Client: How does the starting design sit? This minibinder is meant for bacterioferritin, a bacterial iron-storage protein.

Target: MKITKKKLIEELNKDLEWEYAAAVQYVQHAAAISGPQYDSIQKELIIHSQEEMQHAVMLSEQIDFLGGVPTIDVEKRAISSTPREMLKQDLWGEDNAITRYKERIAQAEALQEYGLRRILEDILIQEEEHKRDIANALDSK

Starting binder: RFKSADKVFKRILKRLIEEGKDSKDLELAMILYLAEQDGKGKSEEEQLKIGKEAVKKLKEEAKKELQ

Consultant: Its structures and binding outcomes are all computational predictions, with no measurements behind them. The binder's first helix lays V8, F9 and I12 against target S60, M53, V57, Y20 and I72. Its second sets L26, L32 and Y33 along target Y20, V24, V27 and the stretch around Q50.

Client: Would A5→L, F9→I and I12→M together compromise the binder's hold?

Consultant: Yes, they likely would. F9 rests on target M53 and V57, whereas isoleucine only grazes M53. M12 keeps target Y20 but loses I72, and L5 simply retains target V57. Thinner packing may be responsible, so the starting design remains the current lead.

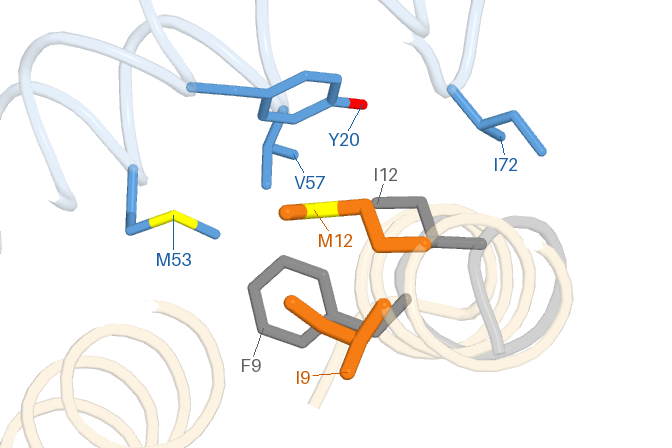
I12→M and F9→I near target Y20, M53, V57 and I72, with old side chains gray, new ones orange and target residues blue. The close-ups each come from a single predicted structure, whose polar contacts are dashed; the text follows the consensus of the predictions, so the two can differ.

Client: Evaluate I12→L, L26→G and Y33→V against the current lead.

Consultant: This variant probably underperforms it badly. It has no reliable pose, so its contacts are unknown. Glycine removes the side chain covering target Y20 and V24, and valine has much less reach than Y33 toward target Q50, M53 and Q54. Either could contribute, as could reshaping position 12.

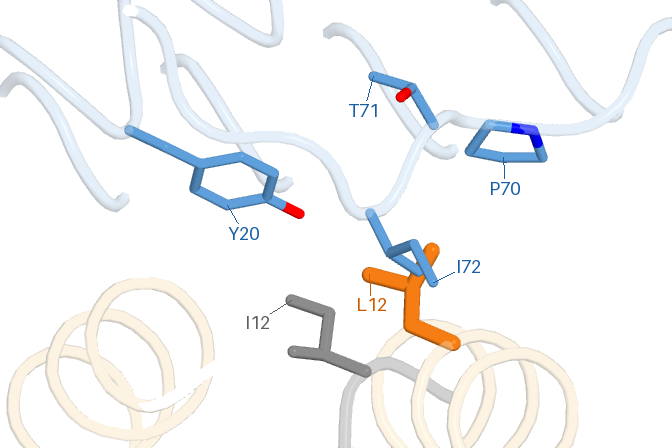
I12→L with target Y20, P70, T71 and I72.

Client: Say whether S4→P, K7→R and S23→Q raise binding.

Consultant: They are predicted to. P4 gives up serine's hydrogen bond to target E61 but packs against both E61 and V57. Where K7 only brushed target D64, R7 forms a salt bridge with E61. Q23 comes just within reach of target V74. The credit cannot be divided, and all three enter the current lead.

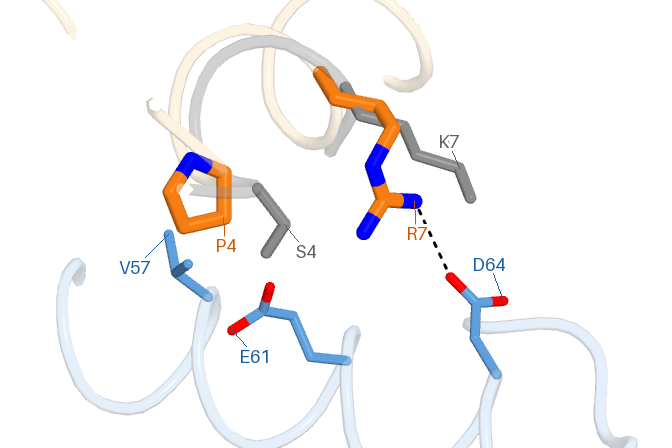
S4→P and K7→R with target V57, E61 and D64.

Client: What happens when the binder carries L32→I?

Consultant: Binding probably improves. The backbone hydrogen bond to target Q50 persists, and isoleucine nestles against target V27, I46 and Q50. The two side chains are the same size, so branching closer to the backbone seems to fit this patch better. I32 is carried forward.

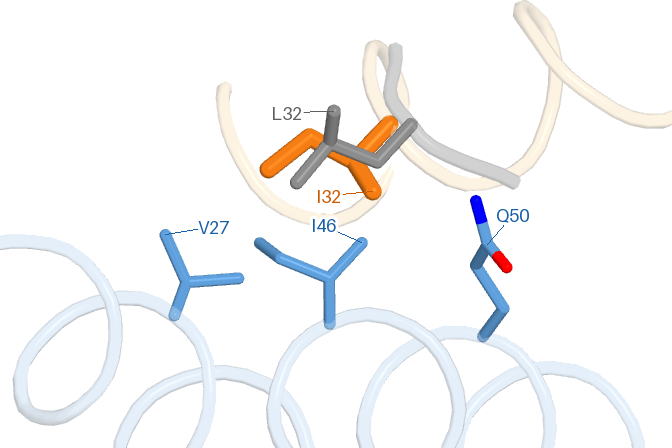
L32→I with target V27, I46 and Q50.

Client: Do R11→W, I12→Q and Y33→W render the binder less effective?

Consultant: Yes, much less, by prediction. W11 adds target D64 to its contact with P70. Q12 trades packing on target Y20 for hydrogen bonds to Y20 and S60, and W33 bonds to the target's Q50 backbone but leaves Q54. Binder D25 also loses target V24 and Q28. New hydrogen bonds may not repay the lost packing. I keep the current lead.

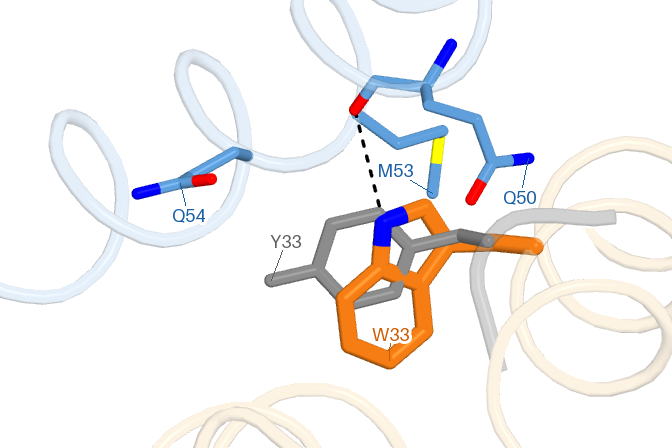
Y33→W with target Q50, M53 and Q54.

Client: Would F9→R, L28→F and Y33→F compromise the hold?

Consultant: Yes, likely severely. R9 finds no steady partner in place of target M53 and V57. F28 still meets target V27, while F33 exchanges target Q50 for V57. The pose shifts, and binder I12 leaves target Y20 and I72. A charge aimed at a greasy patch is a plausible culprit, though untested alone.

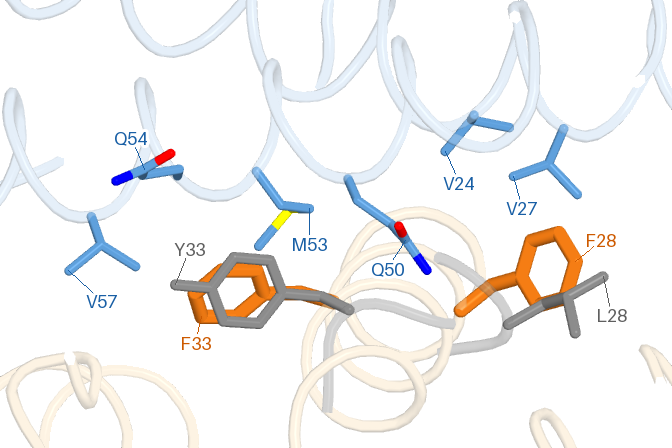
Y33→F and L28→F with target V24, V27, Q50, M53, Q54 and V57.

Client: How does F9→P alone compare with the current lead?

Consultant: It probably underperforms. Position 9 loses target M53 and V57, while binder V8 loses target S60 and I12 loses target Y20. Contacts gained elsewhere apparently do not compensate. Proline removes the broad ring and may also distort the helix, so F9 stays.

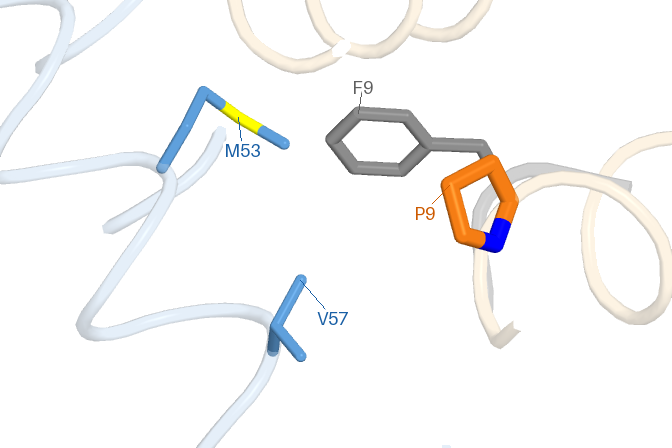
F9→P with target M53 and V57.

Client: Say whether V8→I, I32→L and Y33→W raise binding.

Consultant: They don't; predicted binding falls sharply. I8 keeps target V57 and S60, and W33 even adds target V57 and a hydrogen bond to Q54. However, L32 gives up the packing on target V27, I46 and Q50, and binder R7 loses its salt bridge. Undoing the isoleucine swap probably explains part of the drop.

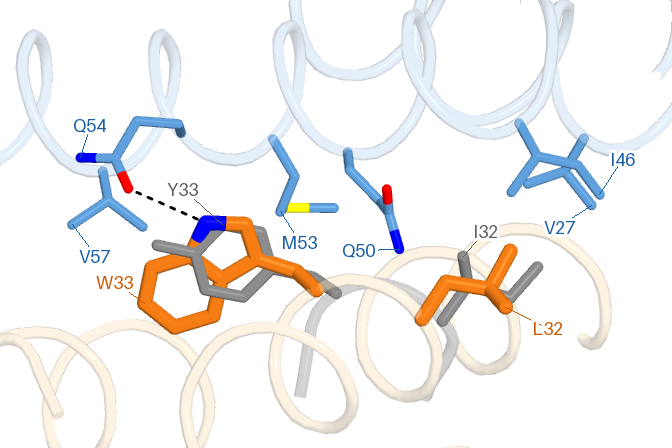
Y33→W and I32→L with target V27, I46, Q50, M53, Q54 and V57.

Client: What happens with E36→Y?

Consultant: Binding probably deteriorates. Tyrosine lies against target Q50 as glutamate did, but nearby binder I32 loses target I46 and its backbone bond to Q50, and L26 leaves target V24. The bulky ring may unsettle the second helix, so the swap is dropped.

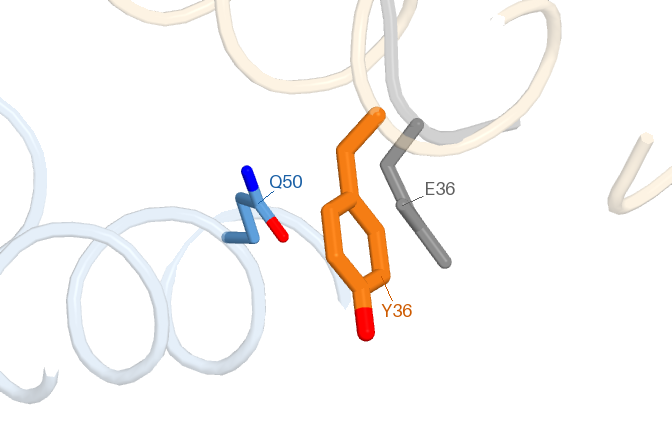
E36→Y with target Q50.

Client: Do R11→Q, E19→D and L26→Y make the binder less effective?

Consultant: Yes, far less in the predictions. Q11 leaves target P70, and D19 loses a faint touch on target I72. Y26 keeps target V24 but exchanges Y20 and M53 for V74, while binder A29 lifts off target A23 and M53. Tyrosine may be too large for leucine's place, though the other swaps could share the blame.

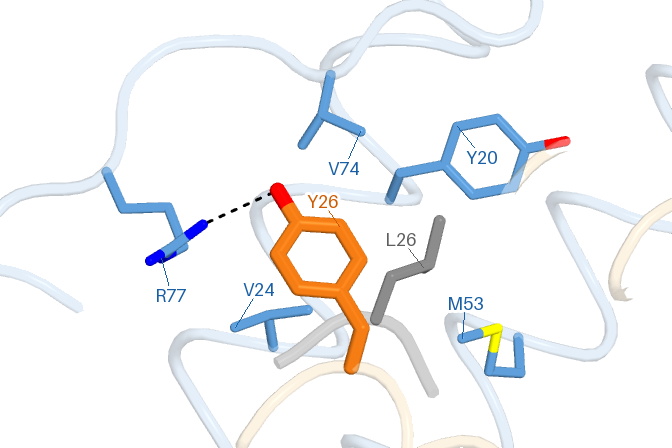
L26→Y with target Y20, V24, M53, V74 and R77.

Client: Would I12→F, L16→P and Y33→W compromise the hold?

Consultant: Yes, likely by a wide margin. F12 only skims target Y20 and I72, where isoleucine sat firmly, and P16 loses I72 altogether. W33 keeps tyrosine's packing partners. A poorly fitting ring and a proline within the helix could both loosen this end of the interface.

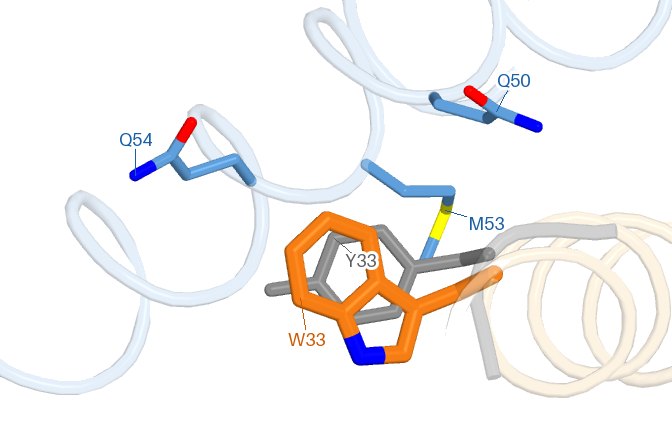
Y33→W with target Q50, M53 and Q54.

Client: Evaluate K21→R, D25→E and E36→G against the current lead.

Consultant: This variant probably outperforms it. K21 had no steady partner, but R21 reaches from its loop to form a salt bridge with target D73. E25 preserves aspartate's packing on target V24, hydrogen bond to Q28 and salt bridge with R77. G36 nearly lets go of target Q50. The new charge pair may outweigh some lost packing, and all three swaps join the current lead.

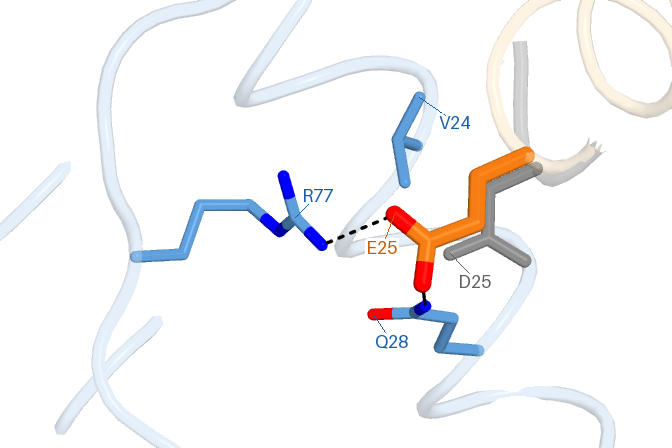
D25→E with target V24, Q28 and R77.

Client: Say whether A5→L, V8→E and R11→K raise binding.

Consultant: They don't; it is predicted to drop steeply, with no dependable pose to inspect. A5 and R11 made only light contact, whereas V8 sat against target V57 and S60. Putting an acid there, close to target E61, is my main suspect, but that is an inference.

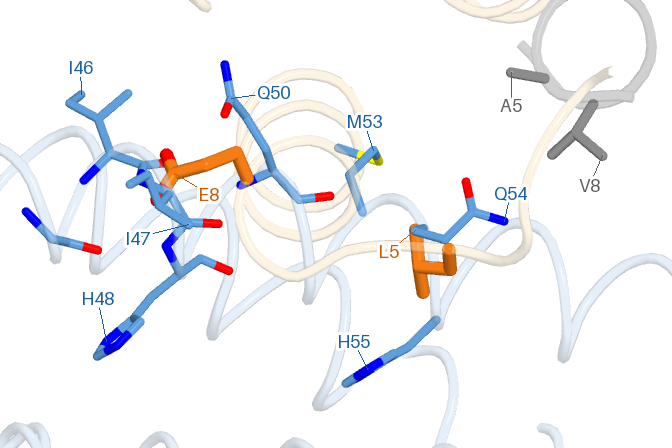
V8→E and A5→L, laid onto the earlier design's pose, with target residues including I46, Q50, M53 and Q54.

Client: What happens when the binder carries F9→L, R15→E and Y33→L?

Consultant: Binding probably deteriorates a great deal. L9 loses target V57 and hardly reaches M53. L33 keeps tyrosine's packing partners but cannot make its hydrogen bond to target Q54. E15 still lies on target I72, now bringing a negative charge near D73. Losing both rings around target M53 may be the main cost.

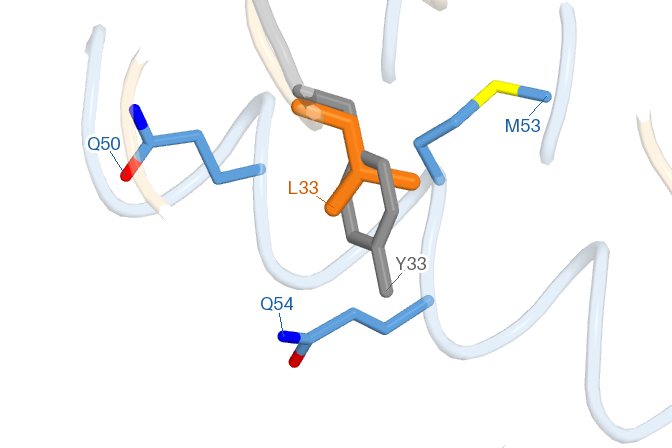
Y33→L with target Q50, M53 and Q54.

Client: Do R11→K, L16→F and Q23→E render the binder less effective?

Consultant: No, it is predicted to be about equally effective. F16 covers target I72 as leucine did. K11 and E23 give up only glancing contacts, with target P70 and with I72 and V74 respectively. These edge positions seem tolerant, but the current lead stands.

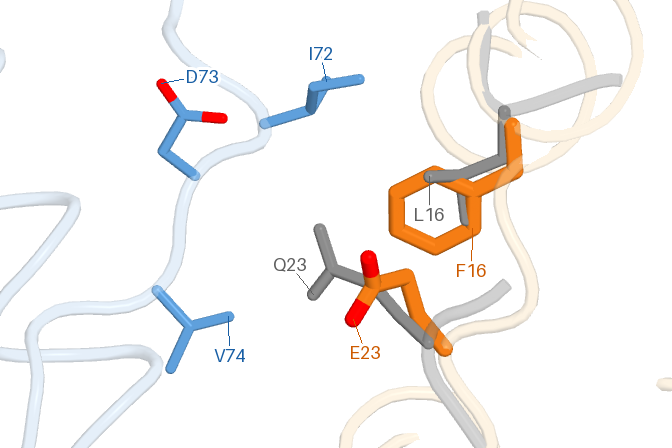
L16→F and Q23→E with target I72, D73 and V74.

Client: Would E44→M in the binder compromise its hold?

Consultant: Unlikely; the hold probably stays about the same. This position is on the third helix, and neither side chain makes steady contact with the target, which would explain the indifference. E44 stays.

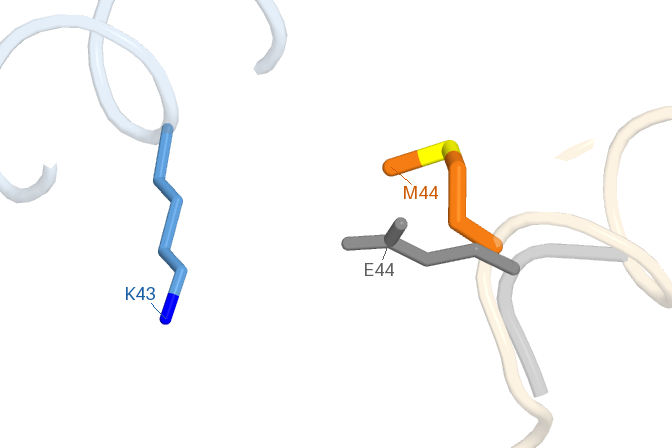
E44→M with target K43.

Client: Which design comes out best overall?

Consultant: The one carrying S4→P, K7→R, K21→R, S23→Q, D25→E, L32→I and E36→G. It is predicted to bind far better than the start, with a confidently modelled interface.

Final binder: RFKPADRVFKRILKRLIEEGRDQKELELAMIIYLAGQDGKGKSEEEQLKIGKEAVKKLKEEAKKELQ

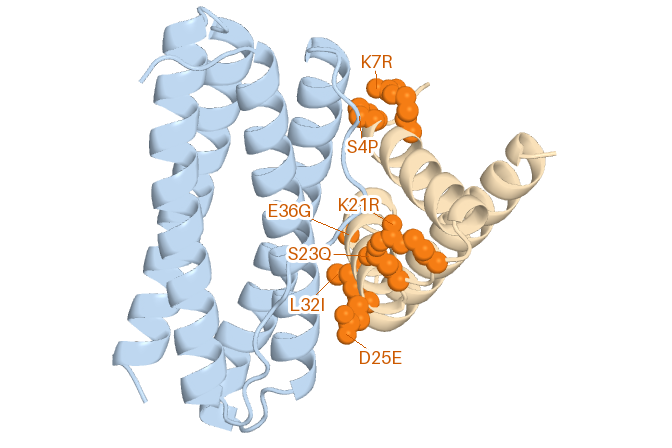
The whole final complex, with the target pale blue, the binder pale orange and side chains that differ from the start as orange spheres.

Client: So what does this target want from a binder?

Consultant: The predictions favor a closely fitted, mostly hydrophobic core. Binder F9 supplies a broad ring over target M53 and V57, with small, nonpolar V8 beside it. I12 and L26 give medium-sized aliphatic cover for target Y20, and I12 also reaches I72. Y33 combines packing with a hydrogen bond to target Q54. Branched I32, against target V27 and Q50, is the one gain traced to a single swap.

Around that core they favor complementary charges: binder R7 with target E61, R21 with target D73, and E25 with target R77.

They disfavor proline at binder position 9 and tyrosine at 36. Charges at 8 or 9, prolines in mid-helix, and replacements for I12, L26 or Y33 also look best avoided, although that evidence comes mostly from combined swaps.